Mutations in a nanobody modeled against a Pseudomonadota adenylate cyclase

A phenylalanine projects from a loop of the target, an adenylate cyclase from Pseudomonadota, into a site rich in charged side chains. The binder is a 117-residue nanobody. All structures and effects on binding described here are computed, and none has been tested by experiment.

Target sequence: MIEIERKFLLAGDGWRAAADQGVAIRQGYLTSEPGLSVRVRAKGERGYLTIKAGRDGMSRHEYEYEIPLVDAAAMLNTLAKPYPLIKRRYHVRHGAHLWEIDVFEGDNEGLVMAEVELQAANEKVELPPWVGPEVTGDPRFFNTYLAQRPFKTWRLSYRDLLAASVR

Starting nanobody: QVQLQESGGGLVQPGGSLRLSCAASGFAIRYNAMRWYRQAPGEEREFVAFIIGITGITNYADSVKGRFTISRDNGKNTLYLQMNSLKPEDTAVYFCVAERDDGFISWGQGTQVTVSS

A model of the two together, with the target as the first chain:
């Protein structure tokens, strides 16, 4: 089974009219290293602890536990390092696909990304008119990278990012 | 299950060439960042080259610029490293590496490259 997620910058805000109300997400990493990550997430009114582990040539293992929201919040405030990610996640249906739009806040404020999950590598996707340059596989936009180097430290505006990504 | 399998290593004389391959399964390299690293005996693993599958944007360590070329075939789900003008200091185990946005990094088992007369 191949899990495929394509990521895009947004060229416009036309998605807002078709979007749901969105869900607030705060997440952070207690540790993240090759072959092991421990993530805490507060998603809406629910908290989660997720451990992903694996080594070269071995199956990846994922363990996820719902935890009390107050504990998730406490861990995010005191243990998550160096920067928690704060965003609101919206859903928009376009054609045959459900799109996730993450509007970042806090240290990543100004960053907006659209994501779509595919079932196969060469699956055709109708791109909405508000989708901009594709950034799939660019590590700068990974959650783990943004937790270490948030968008505000990149020292450029979202418009500058769009202009640079087109080129 | 993510797997990376390197091949193409071997013994070569200085100035020679080798082409390494890395067959990937369990994910599509087209949608990921792919890398080559190398490790000489007694040394830490060293970055060699990087390619973004969808855009083809590449980056290289200074020590290999102009001599090594990273590439991929998205249809075959295979990553390549063309190594030209090989030097004894290029002797190392070469690893194919995939970095995913969920914090998981997958390493291949490595293939030995030996450059000596």
């Amino acid at each position: 089974m191949i899990e495929i997620e394509r990521k895009f910058l947004l060229a416009g805000d036309g998605w807002r009219a078709a979007a749901d109300q969105g869900v607030a997400i705060r997440q952070g990493y207690l540790t993240s290293e090759p072959g092991l990550s421990v993530r805490v997430r507060a998603k809406g009114e629910r908290g989660y602890l997720t451990i992903k582990a694996g080594r070269d040539g071995m199956s990846r293992h994922e363990y996820e536990y719902e935890i009390p929201l107050v504990d998730a919040a406490a861990m995010l405030n005191t243990l998550a390092k160096p920067y928690p990610l704060i965003k609101r996640r919206y859903h928009v249906r376009h054609g045959a696909h459900l799109w996730e739009i993450d509007v970042f806040e806090g240290d990543n404020e100004g960053l907006v990304m659209a994501e779509v999950e595919l079932q196969a590598a060469n699956e055709k996707v109708e791109l909405p008119p508000w989708v901009g340059p594709e950034v799939t596989g660019d590590p700068r936009f990974f959650n783990t990278y943004l937790a270490q180097r948030p968008f505000k430290t990149w020292r450029l505006s979202y418009r500058d990012l769009l202009a640079a990504s087109v080129r | 299950q993510v797997q990376l399998q390197e091949s193409g290593g071997g013994l070569v004389q200085p100035g020679g060439s080798l082409r390494l391959s890395c067959a990937a399964s369990g994910f599509a390299i087209r949608y990921n960042a792919m890398r080559w690293y190398r490790q000489a005996p007694g040394e830490e693993r060293e970055f060699v080259a990087f390619i973004i599958g969808i855009t083809g944007i590449t980056n290289y360590a200074d020590s290999v610029k102009g001599r090594f070329t990273i590439s991929r075939d998205n249809g075959k789900n295979t990553l390549y490293l063309q190594m030209n003008s090989l030097k004894p200091e290029d002797t190392a185990v070469y690893f194919c590496v995939a970095e995913r946005d969920d914090g998981f990094i997958s390493w291949g088992q490595g293939t030995q490259v030996t450059v000596s007369s």

Numbering is sequential along each chain, not by an antibody scheme, and mutations are always in the nanobody. At the start, the phenylalanine, target F142, meets E99 and D101 of the nanobody's CDR3 loop, while nanobody D102 pairs with target K52 and R60. CDR1 and CDR2 reach the target's N-terminal region and the stretch from E134 to P139. Each mutant is built on and compared with the reference, the best design so far.

N32F, in CDR1, is predicted to boost binding strongly. The asparagine only grazes target G137, whereas the phenylalanine rests against target I2, which nanobody V2 now also reaches. Nanobody R45 gains a salt bridge to target D56, and a few contacts elsewhere are lost. Covering the hydrophobic isoleucine probably explains the gain. This mutant becomes the reference.

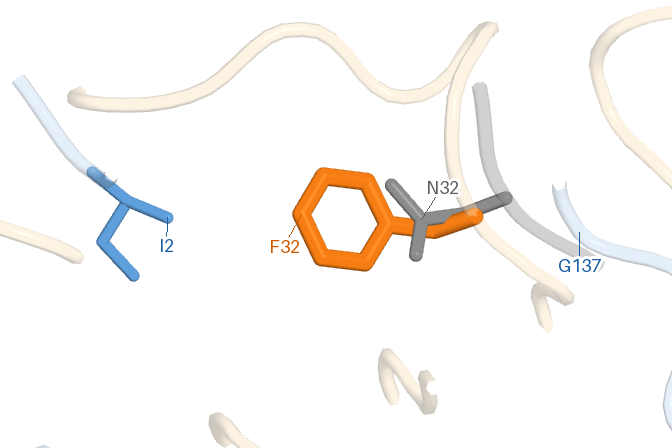
N32F near target I2 and G137, with the old side chain in gray, the new one in orange and target residues in blue. Dashes in these pictures mark polar contacts in a single prediction; the description keeps to bonds found in a majority of the models.

I57R, in CDR2, is predicted to be neutral. The isoleucine has no consistent partner, and the arginine only brings its positive charge near target R140, apparently at little cost. The reference is unchanged.

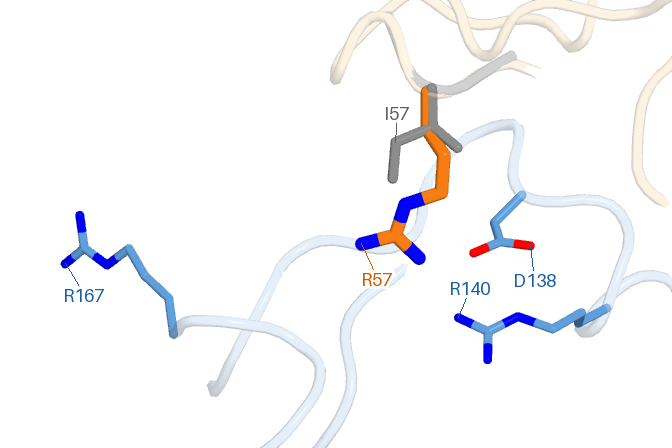
I57R with target D138, R140 and R167.

Combining I57R with the CDR3 mutations E99Q, R100N and I105E is computed to be favorable. The pose shifts, and R57 now forms a salt bridge with target D138. Q99 keeps the contact with target F142. R100 donated a hydrogen bond to the target E3 backbone but sat near the like-charged target R60; N100 instead lies against target M58 and hydrogen-bonds to its backbone. E105 gives up the isoleucine's contacts with target I2 and R60, while nanobody F27 and A98 join in around M58. Less repulsion and better burial of the methionine may both help, though no single mutation can be credited. All four carry forward in the new reference.

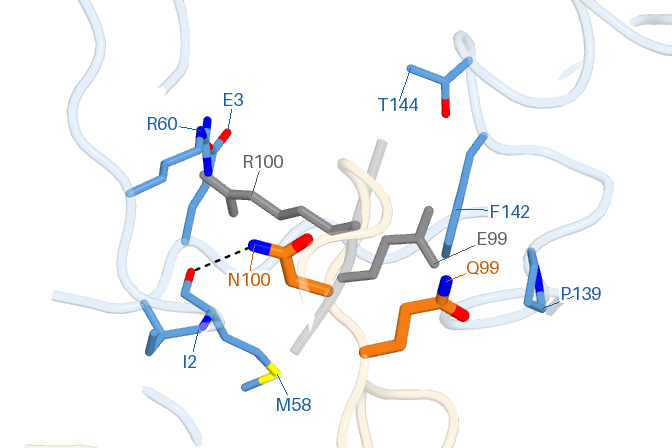
R100N and E99Q with target E3, M58, R60 and F142.

F32Y with N100G is predicted to be strongly deleterious. The tyrosine merely brushes target I2, and the glycine loses both the contact and the hydrogen bond with target M58. The salt bridge from nanobody D102 to target R60 also breaks. Either mutation could be responsible.

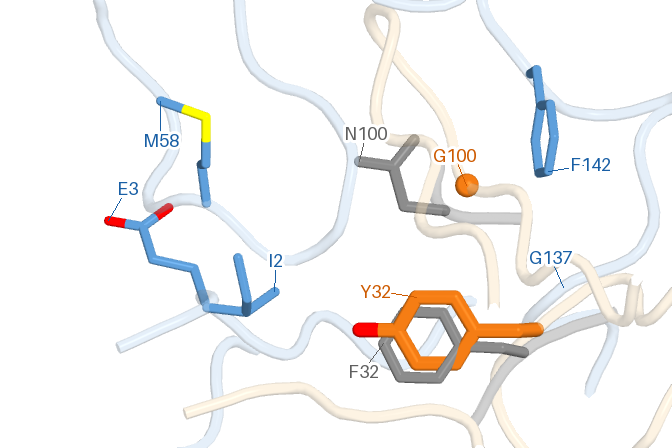
F32Y and N100G with target I2, M58, G137 and F142.

Together, Y31W, R57K, A98F and S106R are predicted to diminish binding sharply. No reliable complex emerges, so only the old contacts can be read. Y31 lies among target I4, R6, L118, A121 and T136, R57 pairs with target D138, and A98 and S106 meet target M58. Three of the replacements are larger and may crowd these surfaces. The reference stands.

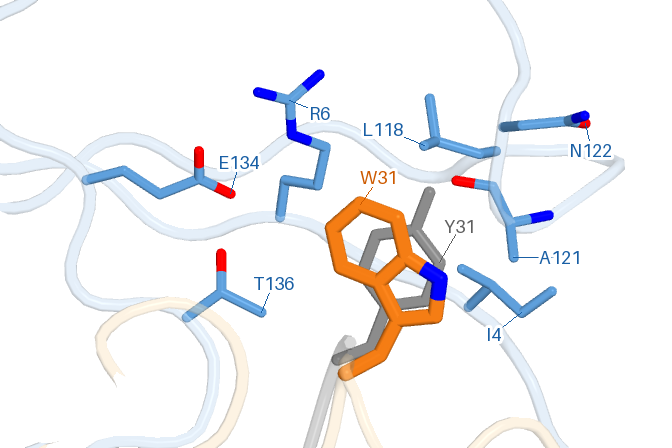
Y31W with target I4, R6, L118, A121 and T136.

Y31T alone is computed to be highly unfavorable, and the model cannot place the nanobody with confidence. The tyrosine spans a broad patch and hydrogen-bonds to the backbone of target A121. Threonine is probably too short to cover that surface.

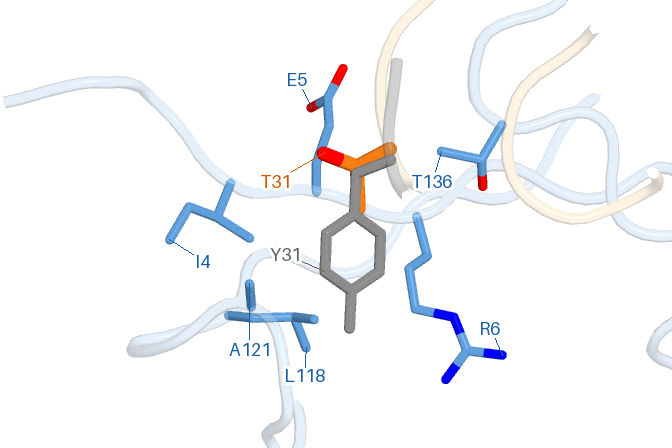
Y31T with target I4, R6, L118, A121 and T136.

The CDR1 pair F27D and F32A is predicted to be severely deleterious, leaving the binding mode uncertain. In the reference both rings touch target I2, and F27 also covers target M58. A carboxylate and a methyl group are likely poor substitutes against these greasy side chains.

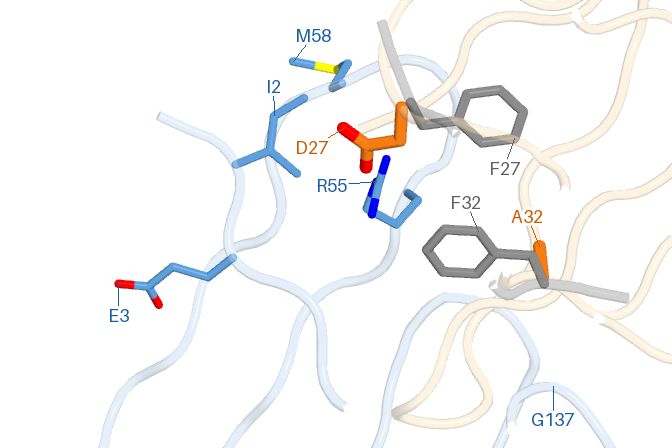
F32A and F27D with target I2, M58 and G137.

A mutant carrying F32Y, A33S, N100G and F104E is predicted to diminish binding greatly. F104 lies across target G35, L36, K52, A53, G54 and R60; the glutamate keeps only K52 and R60, forming a salt bridge with the lysine. S33 gains a backbone hydrogen bond to target G137. These additions do not rescue the mutant, but F32Y and N100G already fare badly together, so the cost of F104E is unresolved.

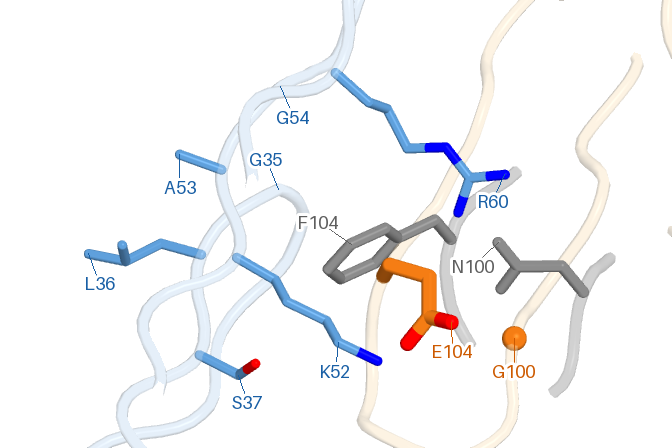
F104E and N100G with target G35, L36, K52, G54 and R60.

N100Y with D101K is computed to be very unfavorable. The lysine replaces an aspartate lying near the like-charged target E5 and forms a salt bridge with target E3, but leaves target F142. The tyrosine moves to target R60. In the shifted pose, nanobody F27 and A98 leave target M58 and D102 loses its bridge to R60, losses that seem to outweigh the new ion pair.

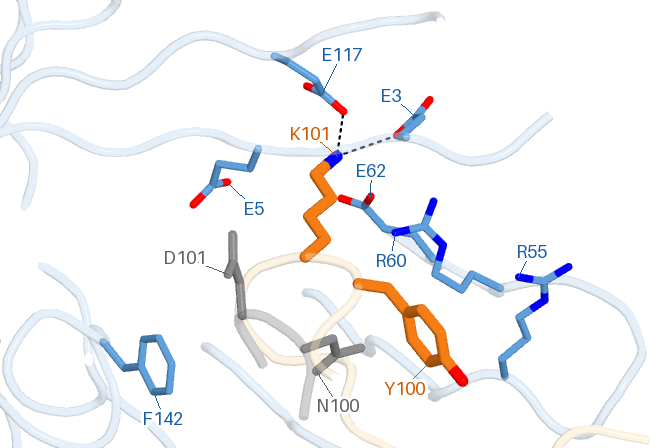
D101K and N100Y with target E3, E5, R60 and F142.

D102G with E105D is predicted to be strongly deleterious. Glycine offers only a backbone hydrogen bond to target K52, where the aspartate bridged both K52 and R60. Position 105 has little contact before or after. The pose shifts and several contacts with target M58 disappear. Losing the carboxylate is the likelier cause, although it is not tested alone.

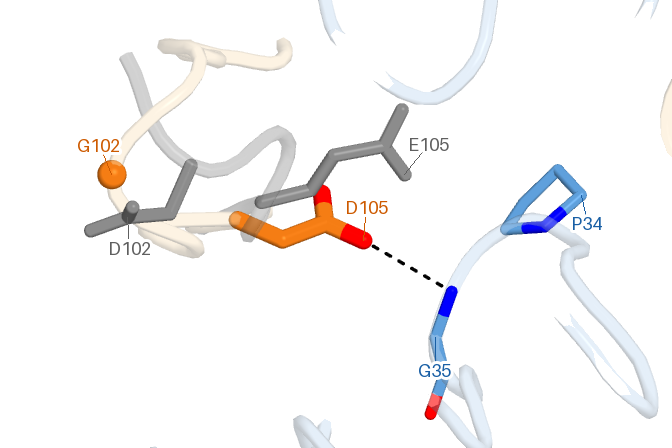
D102G and E105D near target P34 and G35, with the old nanobody laid onto the new pose.

For Y31S with A98N, the predicted effect is highly deleterious, and no dependable structure results. Serine, like threonine, probably cannot fill the tyrosine's place beside target I4 and R6. The asparagine also puts a polar group where alanine meets target M58.

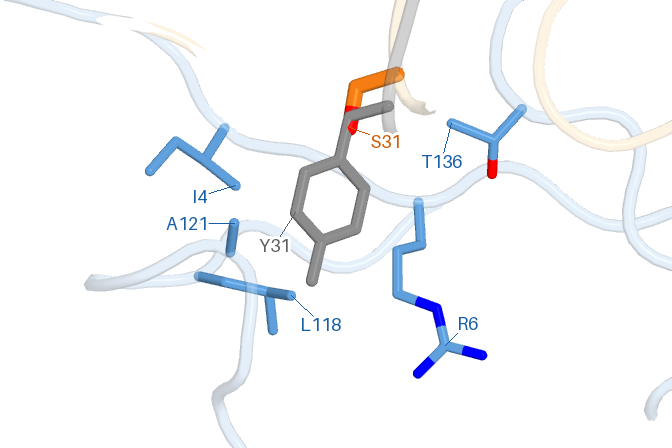
Y31S with target I4, R6, L118, A121 and T136.

I54S with F104V is predicted to diminish binding steeply, again without a trustworthy pose. I54, in CDR2, rests on target E134 and T136, and F104 covers the surface around target L36 and G54. Both mutations remove hydrophobic area, and their shares cannot be separated.

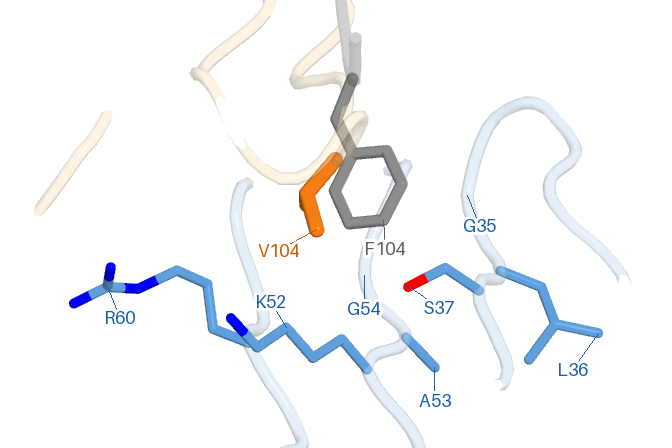
F104V with target G35, L36, K52, G54 and R60.

The combination of I54V, R57I, Q99E and E105L is computed to be unfavorable, though less drastically. V54 still meets target E134 and T136, E99 still meets target F142, and L105 gains target I2 and a backbone hydrogen bond to target R60. However, I57 cannot bridge to target D138, and the shifted pose takes nanobody F27, A98 and N100 off target M58. Those losses plausibly dominate, and the reference is kept.

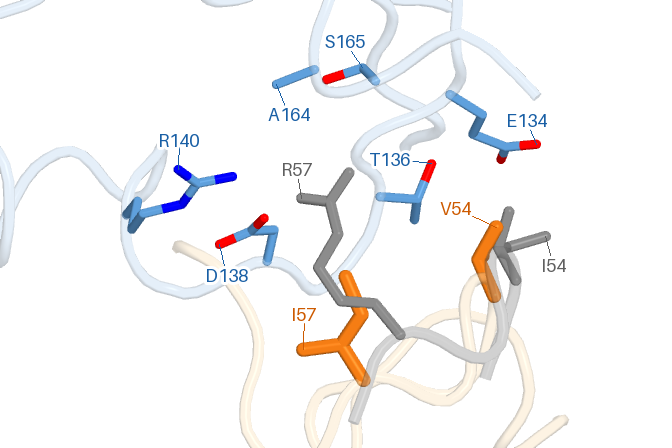
I54V and R57I with target E134, T136, D138 and R140.

I52H with D101V is predicted to be markedly deleterious. I52, in CDR2, lies against target G137 and D138, and D101 against target F142. The mutant's placement is too uncertain to show which change disrupts the interface.

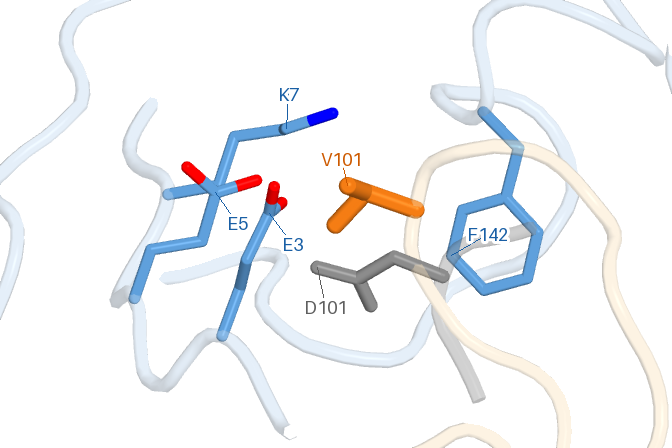
D101V with target E3, E5, K7 and F142.

F32Y, Q99E, N100R and E105L together are computed to be strongly unfavorable. Y32 again scarcely reaches target I2, and L105 finds no steady partner, while E99 stays on target F142. R100 abandons target M58 and returns a positive charge to the vicinity of target R60. Nanobody S106 also loses its hydrogen bond to the M58 backbone. Weakened contact with I2 and M58 is a likely explanation.

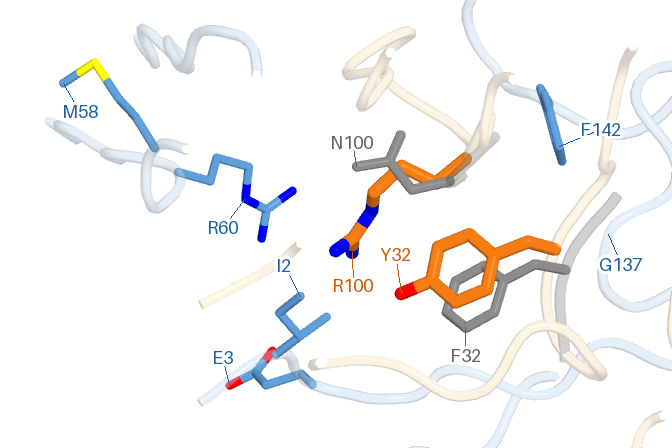
N100R and F32Y with target I2, M58, R60 and G137.

F32L with D101S is predicted to diminish binding substantially. The leucine touches target M58 instead of I2, and the serine keeps target F142 while removing the charge near target E5. Losing I2 may matter, but these modest changes do not fully explain so large an effect.

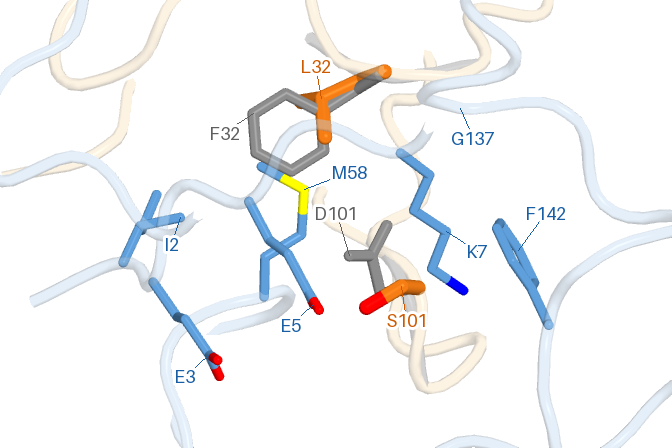
D101S and F32L with target I2, E5, M58 and F142.

E105P alone is predicted to be very deleterious and yields no credible complex. The glutamate only skims target G57 and M58, so lost contacts hardly account for this. Proline restricts the backbone and lacks an amide hydrogen, and may distort CDR3 between nanobody F104 and S106.

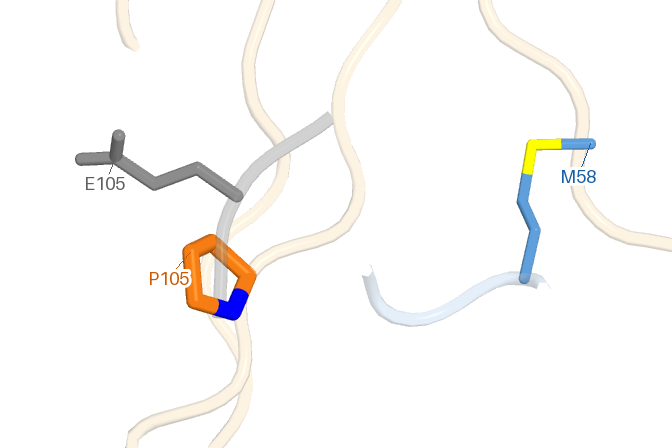
E105P beside target M58.

I52A with I54V is predicted to be beneficial. A52 keeps target D138, and V54 keeps target E134 and T136 while adding a backbone hydrogen bond to T136. Nanobody A33 gains a backbone hydrogen bond to target G137, F50 reaches target P139, and F32 reaches target I4, although Y31 leaves target A121. Smaller side chains may let the two backbones approach more closely. I54V also occurs in an unfavorable mutant, so the credit belongs to the pair, which becomes the reference.

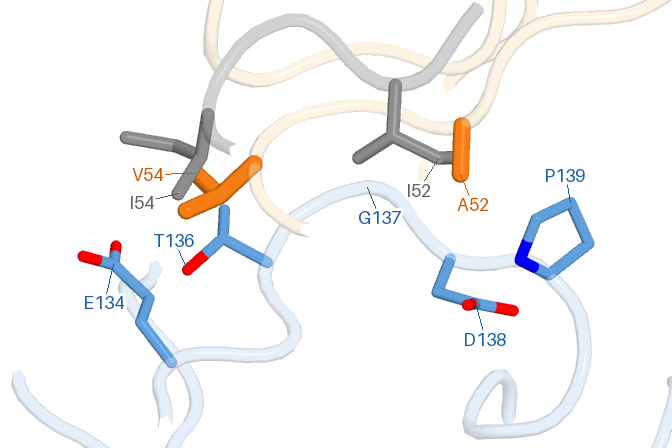
I54V and I52A with target E134, T136, G137, D138 and P139.

This last mutant is the best overall. It carries N32F, I52A, I54V, I57R, E99Q, R100N and I105E, has a confidently modeled interface, and is predicted to bind far better than the starting nanobody.

Final nanobody: QVQLQESGGGLVQPGGSLRLSCAASGFAIRYFAMRWYRQAPGEEREFVAFIAGVTGRTNYADSVKGRFTISRDNGKNTLYLQMNSLKPEDTAVYFCVAQNDDGFESWGQGTQVTVSS

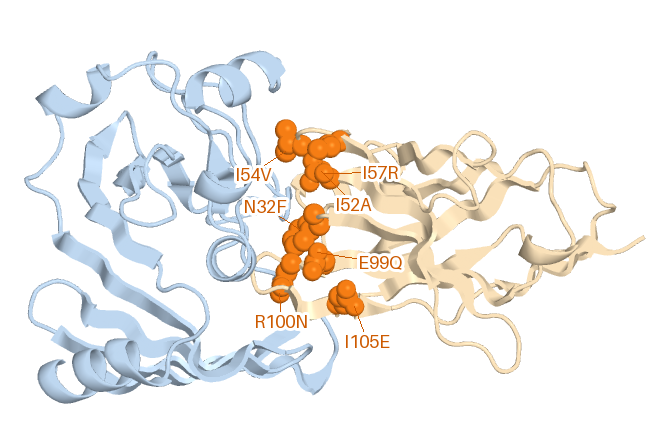
The final complex, with the target in pale blue, the nanobody in pale orange and side chains that differ from the start as orange spheres.

For this target, the predictions favor hydrophobic cover over I2, I4 and M58, supplied by nanobody F27 and F32, and a tyrosine at nanobody position 31 against target I4, R6 and T136. Single mutations support F32 and Y31; most other preferences are inferred from combinations. In CDR2, small nonpolar residues at 52 and 54 suit backbone pairing with target T136 and G137, and R57 can bridge to target D138, though it is neutral alone. In CDR3, the models favor Q99 and D101 against target F142, asparagine at 100 for the target M58 backbone, aspartate at 102 for target K52 and R60, and a broad ring at 104. They disfavor small polar residues at 31, proline at 105, and combinations that replace F32, pull the nanobody off target M58 or break the salt bridges of D102, even when new ion pairs form elsewhere.